# A minibinder against a helical face of NrdH

The binder covers a small, mostly helical patch on the glutaredoxin-like protein NrdH from Photobacterium. One target helix supplies most of it, presenting lysines, an aspartate and a glutamine beside a tyrosine and an isoleucine. A tryptophan and another isoleucine from later in the chain complete the surface.

Target sequence: MKRITLFTQKNCAHCKDAQQYMKIKGYPFRLVDIANPQGRKELSRTGARSVPVIKIGDSVLMGWNITKFEKLLHEND

Starting binder, 79 residues: NPEEEKFTEAEKQEILRTVIRRVELLLRRARREGSSRREIREYRDRVRFHKEALAEGGLSDQSARVARDRAAELRRKLQ

At the start, F49 and H50 on the binder's second helix lie against target K23 and I24. In the following loop, binder S60 hydrogen-bonds to target D17. From the third helix, Q62 and S63 hydrogen-bond to target W64 and Q20 respectively, while V66, A67 and R70 gather around target I24.

All structures and binding changes here are computational predictions, and none has been observed experimentally. Each round mutates the incumbent, the best design so far, and is judged against it.

## Round 1: G58Q

G58Q gives a predicted gain. The glycine in the binder's loop only grazes target K16 and Q20, whereas the glutamine hydrogen-bonds to Q20 through its backbone. Since the bond comes from the main chain, the benefit may lie in restricting a flexible loop. This variant becomes the incumbent.

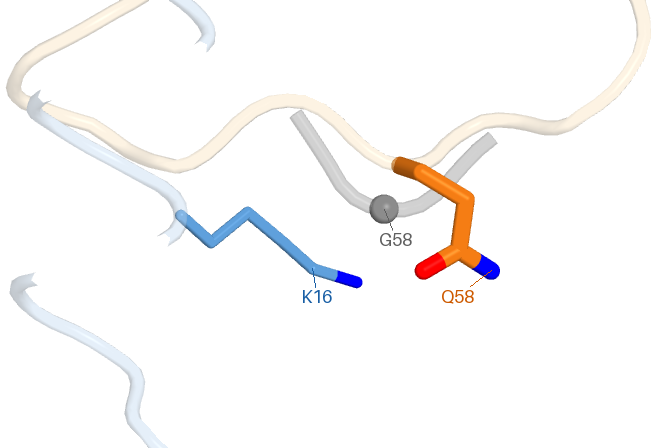
G58Q beside target K16, with the old residue in gray, the new one in orange and the target in blue. Only one of the repeated predictions is pictured each time, with dashes for its possible hydrogen bonds; the text counts only contacts that most of the models share.

## Round 2: F49Y

F49Y is predicted to be tolerated, with little change either way. On the second helix, the phenylalanine rests against target K23 and I24, and the tyrosine keeps only K23. The added hydroxyl finds no evident partner, and the incumbent stays.

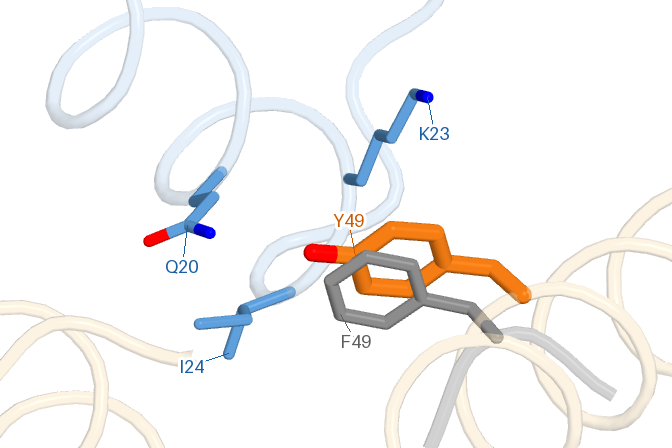
F49Y with target Q20, K23 and I24.

## Round 3: F49I/L59Q

With F49I/L59Q, the predicted loss is large. A β-branched side chain replaces the ring lying on target K23 and I24, and a polar one replaces the loop leucine that brushes target Q20. The variant cannot be placed reliably on the target, so there are no new contacts to interpret, and neither mutation can be singled out. Both are dropped.

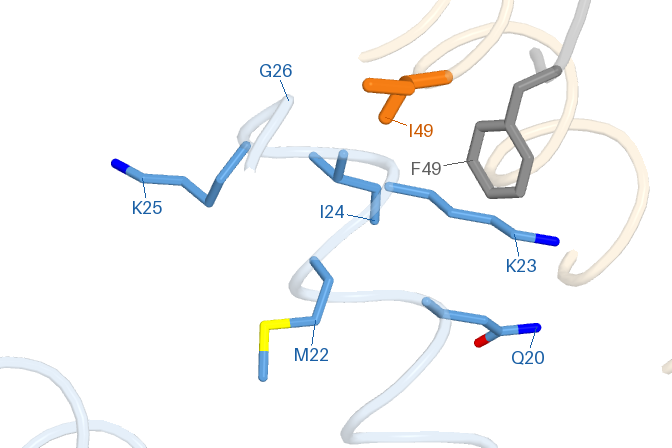
F49I, with the variant overlaid on the incumbent's pose, near target Q20, K23 and I24.

## Round 4: A53L/R70F

The A53L/R70F variant is expected to be a much stronger binder. On the second helix, A53 has no lasting contact, but leucine reaches target K23. On the third, phenylalanine takes over the arginine's contact with target I24. The binder's loop also gains hydrogen bonds, from the Q58 backbone to target K16 and from S60 to target Q20.

Nonpolar side chains plausibly suit both the isoleucine and the aliphatic stem of the lysine, although the contributions cannot be separated. Both mutations are carried forward.

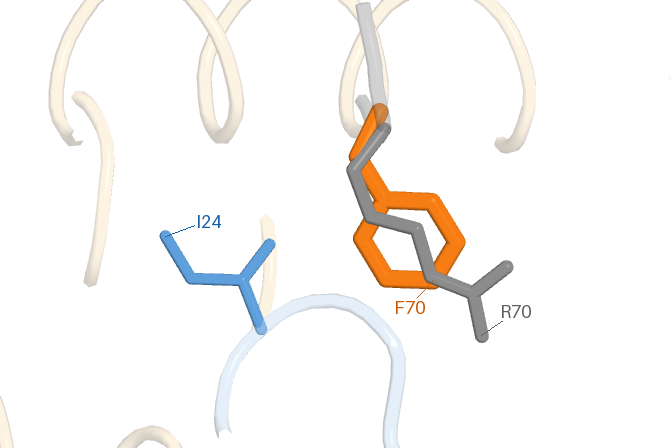
R70F next to target I24.

## Round 5: H50I/A67M

The modelled interface deteriorates with H50I/A67M. In the incumbent, these residues meet target I24 from the second and third helices. The methionine keeps that contact, but the isoleucine does not. Binder E56 gains a salt bridge to target K16, while L53 leaves target K23 and Q58 loses its backbone hydrogen bonds. Either removing the histidine or crowding position 67 could be responsible, and the pair is discarded.

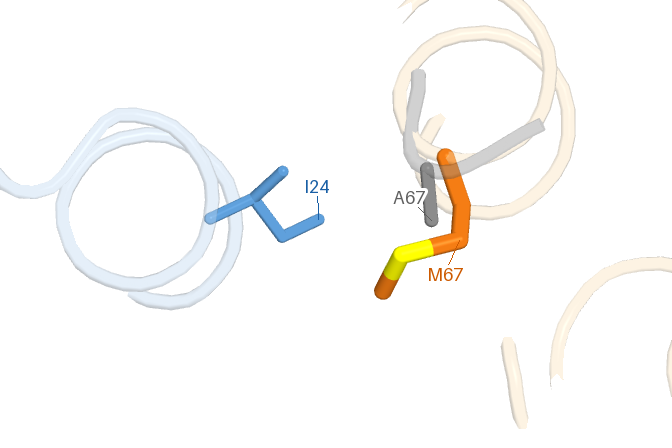
A67M next to target I24.

## Round 6: R46D

R46D is predicted to be severely damaging. The arginine, on the second helix, hydrogen-bonds to the backbone of target K25. Aspartate instead pairs with target K23, and the binder shifts: H50 leaves target I24, and L53 moves from target K23 to K16. The new salt bridge seems to come at the price of a poorer overall fit, so R46 stays.

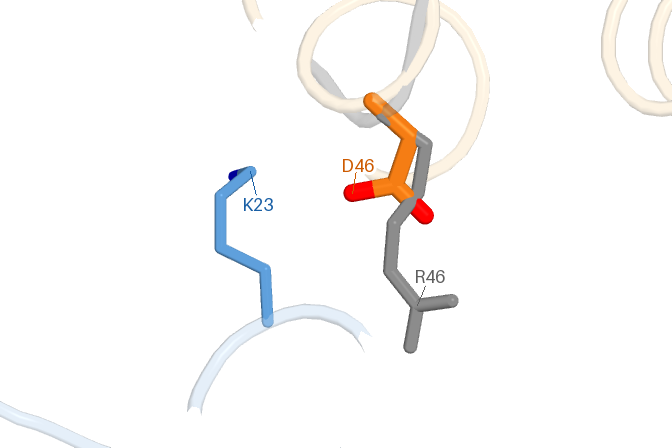
R46D and target K23, with the old binder superposed on the new pose.

## Round 7: Q13E/R46L

Q13E/R46L leaves predicted binding about the same. Binder position 13, on the first helix, makes no persistent contact as either residue. Leucine at 46 trades the hydrogen bond to target K25 for packing against target K23 and I24. The binder shifts again, gaining a salt bridge from D45 to target K23 but losing the Q58 backbone bonds.

Arginine therefore looks replaceable, which suggests that the trouble in round 6 comes from the aspartate itself. The incumbent is unchanged.

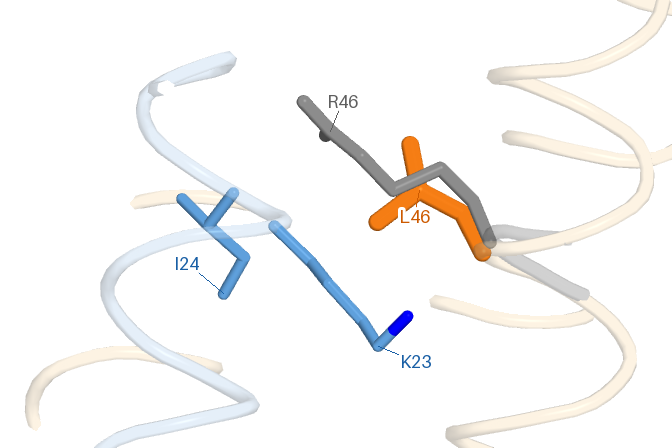
R46L with target K23 and I24, the old binder superposed on the new pose.

## Round 8: K6R

K6R is predicted to be neutral. The position lies in a loop near the binder's N-terminus, where neither lysine nor arginine engages the target, and the charge is conserved. The mutation is not kept.

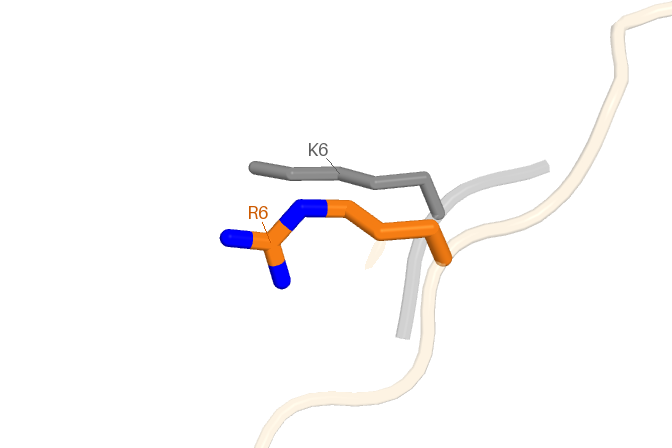
K6R, with no target residue near enough to be drawn.

## Round 9: S63M

The S63M variant is expected to be a weaker binder. The serine, on the third helix, sits against target Q20 and hydrogen-bonds to it. Methionine spreads over target D17, Q20, Y21 and I24 but gives up that bond. Although some contacts appear elsewhere, binder S60 loses its side-chain bond to Q20, and Q62 lets go of target D17 and W64. Broader packing apparently does not repay the disturbed polar network, and serine is retained.

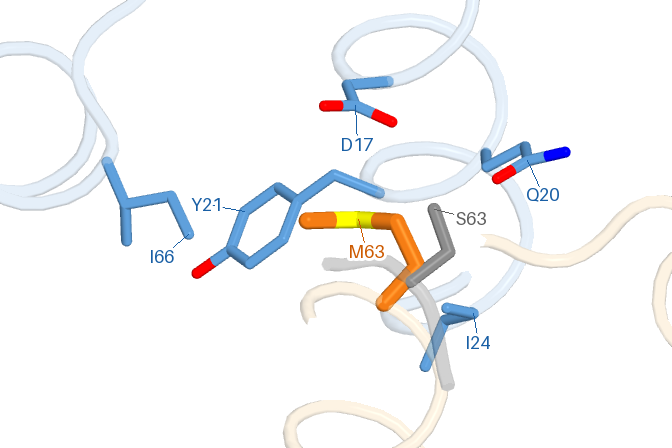
S63M among target D17, Q20, Y21, I24 and I66.

## Round 10: Q58G/Q62K

Q58G/Q62K brings a predicted loss. Back at loop position 58, glycine preserves the backbone bonds to target K16 and Q20. On the third helix, Q62 lies against target D17 and hydrogen-bonds to target W64, whereas lysine only skims D17 despite their opposite charges. The contacts point toward Q62K, but round 1 suggests that the glycine may cost something too. Neither is adopted.

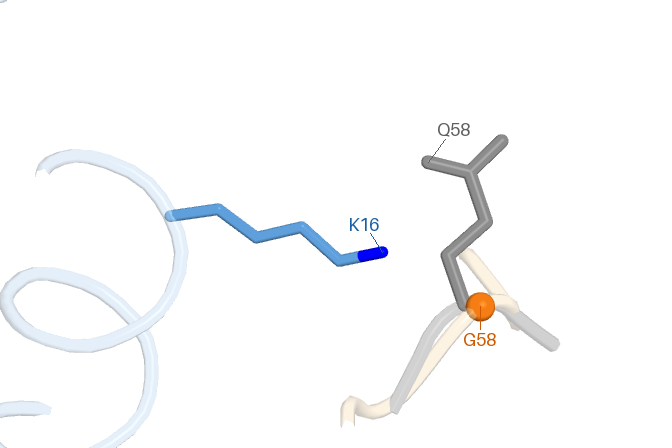
Q58G beside target K16.

## Round 11: F49N

With F49N, the modelled interface improves. In this incumbent the phenylalanine makes only glancing contact with target K23. Asparagine settles against that lysine and hydrogen-bonds to its backbone, and binder R46 adds a bond to the backbone of target I24. Carbonyls near the end of a helix often lack partners, which may explain why a short amide does better here than either aromatic ring. F49N joins the incumbent.

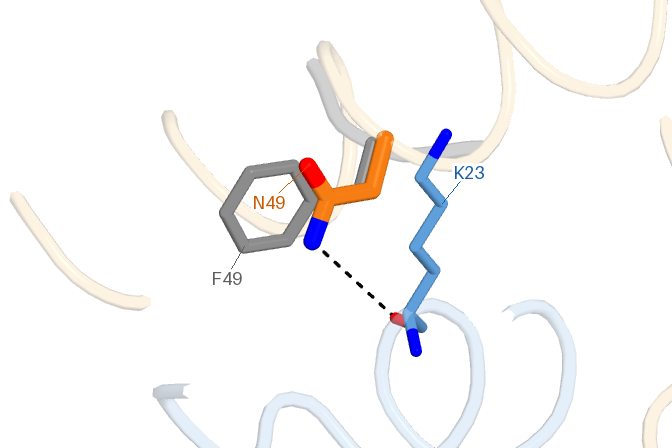
F49N next to target K23.

## Round 12: L59Y

L59Y produces a large predicted loss. Leucine and tyrosine alike make only marginal contact with target Q20, so the local contacts do not explain it. Elsewhere, binder R46, N49 and S60 lose hydrogen bonds to target I24, K23 and Q20 respectively. Perhaps the leucine helps set the loop against the binder's own helices. It stays in place.

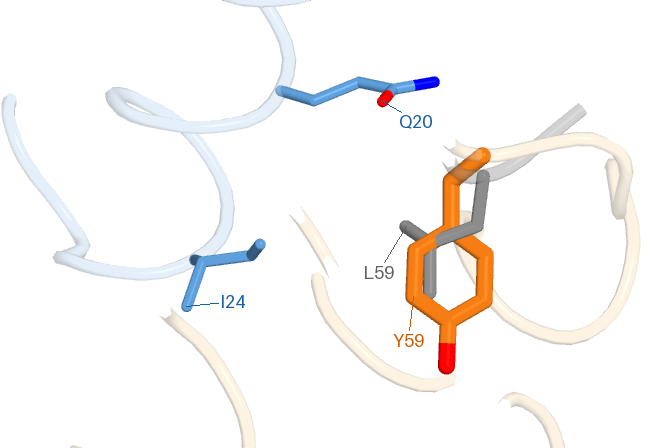
L59Y with target Q20 and I24.

## Round 13: L59W/A67F

L59W/A67F is predicted to be highly damaging. The original leucine and alanine only brush target Q20 and I24, and with large rings at both positions no dependable binding mode emerges. Crowding is a reasonable guess, though it cannot be assigned to either site. The incumbent stands.

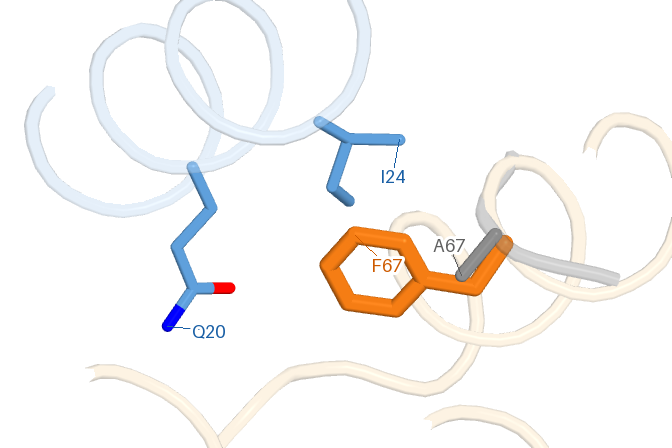
A67F, with the variant overlaid on the incumbent's pose, near target Q20 and I24.

## Round 14: S63Q

The S63Q variant is expected to be a far weaker binder. Serine fits against target Q20 and bonds to it, while the glutamine variant has no trustworthy placement from which to read contacts. Taken with S63M, this suggests that the site needs a short side chain and that polarity alone is insufficient. The mutation is set aside.

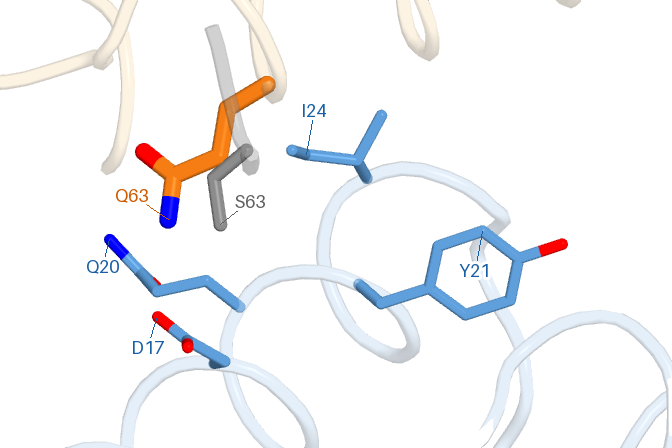
S63Q with target D17, Q20, Y21 and I24.

## Round 15: S60Y

The modelled interface deteriorates sharply with S60Y. The loop serine's hydroxyl bonds to target D17 and Q20. Tyrosine keeps the backbone bond to Q20 and lies across target A13, K16, D17 and Q20, but the side-chain bonds disappear. Binder S63 gains a bond to D17, while Q62 loses its hold on target D17 and W64. As at position 63, bulk seems to disrupt closely spaced polar contacts, and the serine is kept.

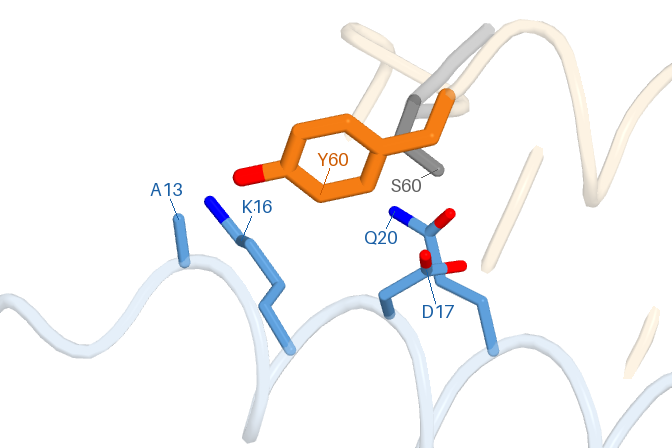
S60Y with target A13, K16, D17 and Q20.

## Round 16: A67W

A67W carries a large predicted loss. On the third helix, alanine scarcely reaches target I24, whereas tryptophan presses against both Y21 and I24. The binder shifts, and R46 and N49 lose their hydrogen bonds to the target backbone from K23 to K25. The indole probably acts as a wedge, so alanine remains.

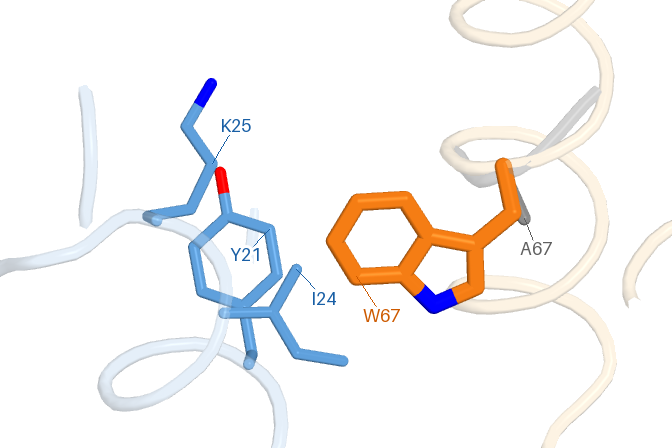
A67W with target Y21, I24 and K25, the old binder superposed on the new pose.

## The resulting design

The best design of the series is the incumbent from round 11, carrying F49N/A53L/G58Q/R70F. It is expected to be a much stronger binder than the start, and its interface is modelled with confidence.

Final sequence: NPEEEKFTEAEKQEILRTVIRRVELLLRRARREGSSRREIREYRDRVRNHKELLAEGQLSDQSARVARDFAAELRRKLQ

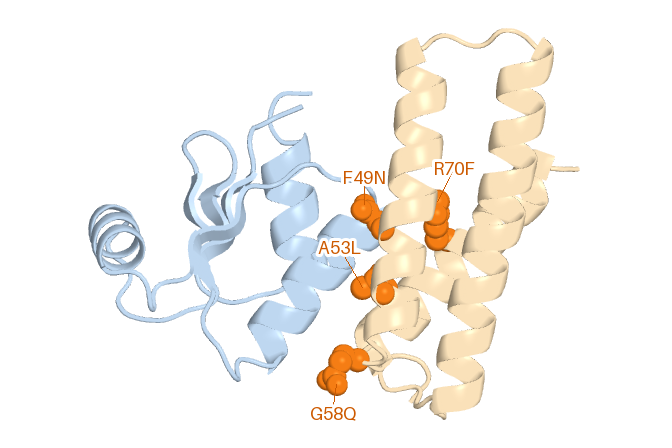
The final complex, with the target in pale blue, the binder in pale orange and the side chains of F49N/A53L/G58Q/R70F as orange spheres.

## What this target wants from a binder

The predictions favor a packed center around target I24, enclosed by binder H50, L53, V66 and F70. Leucine at 53 and phenylalanine at 70 are supported as a pair.

On one side of that center, they favor a compact polar network: serines at binder positions 60 and 63 facing target D17 and Q20, glutamine at 62 reaching target W64, and glutamine over glycine at 58, whose backbone meets target K16 and Q20. On the other side, they favor hydrogen-bond donors for the target backbone from K23 to K25. Asparagine at 49 and arginine at 46 fill that role, although leucine at 46 appears tolerated.

The predictions disfavor aspartate at binder position 46, larger replacements for either serine, and aromatic rings in place of L59 or A67. On this surface, extra packing or a new salt bridge is not expected to help when it displaces the existing hydrogen bonds.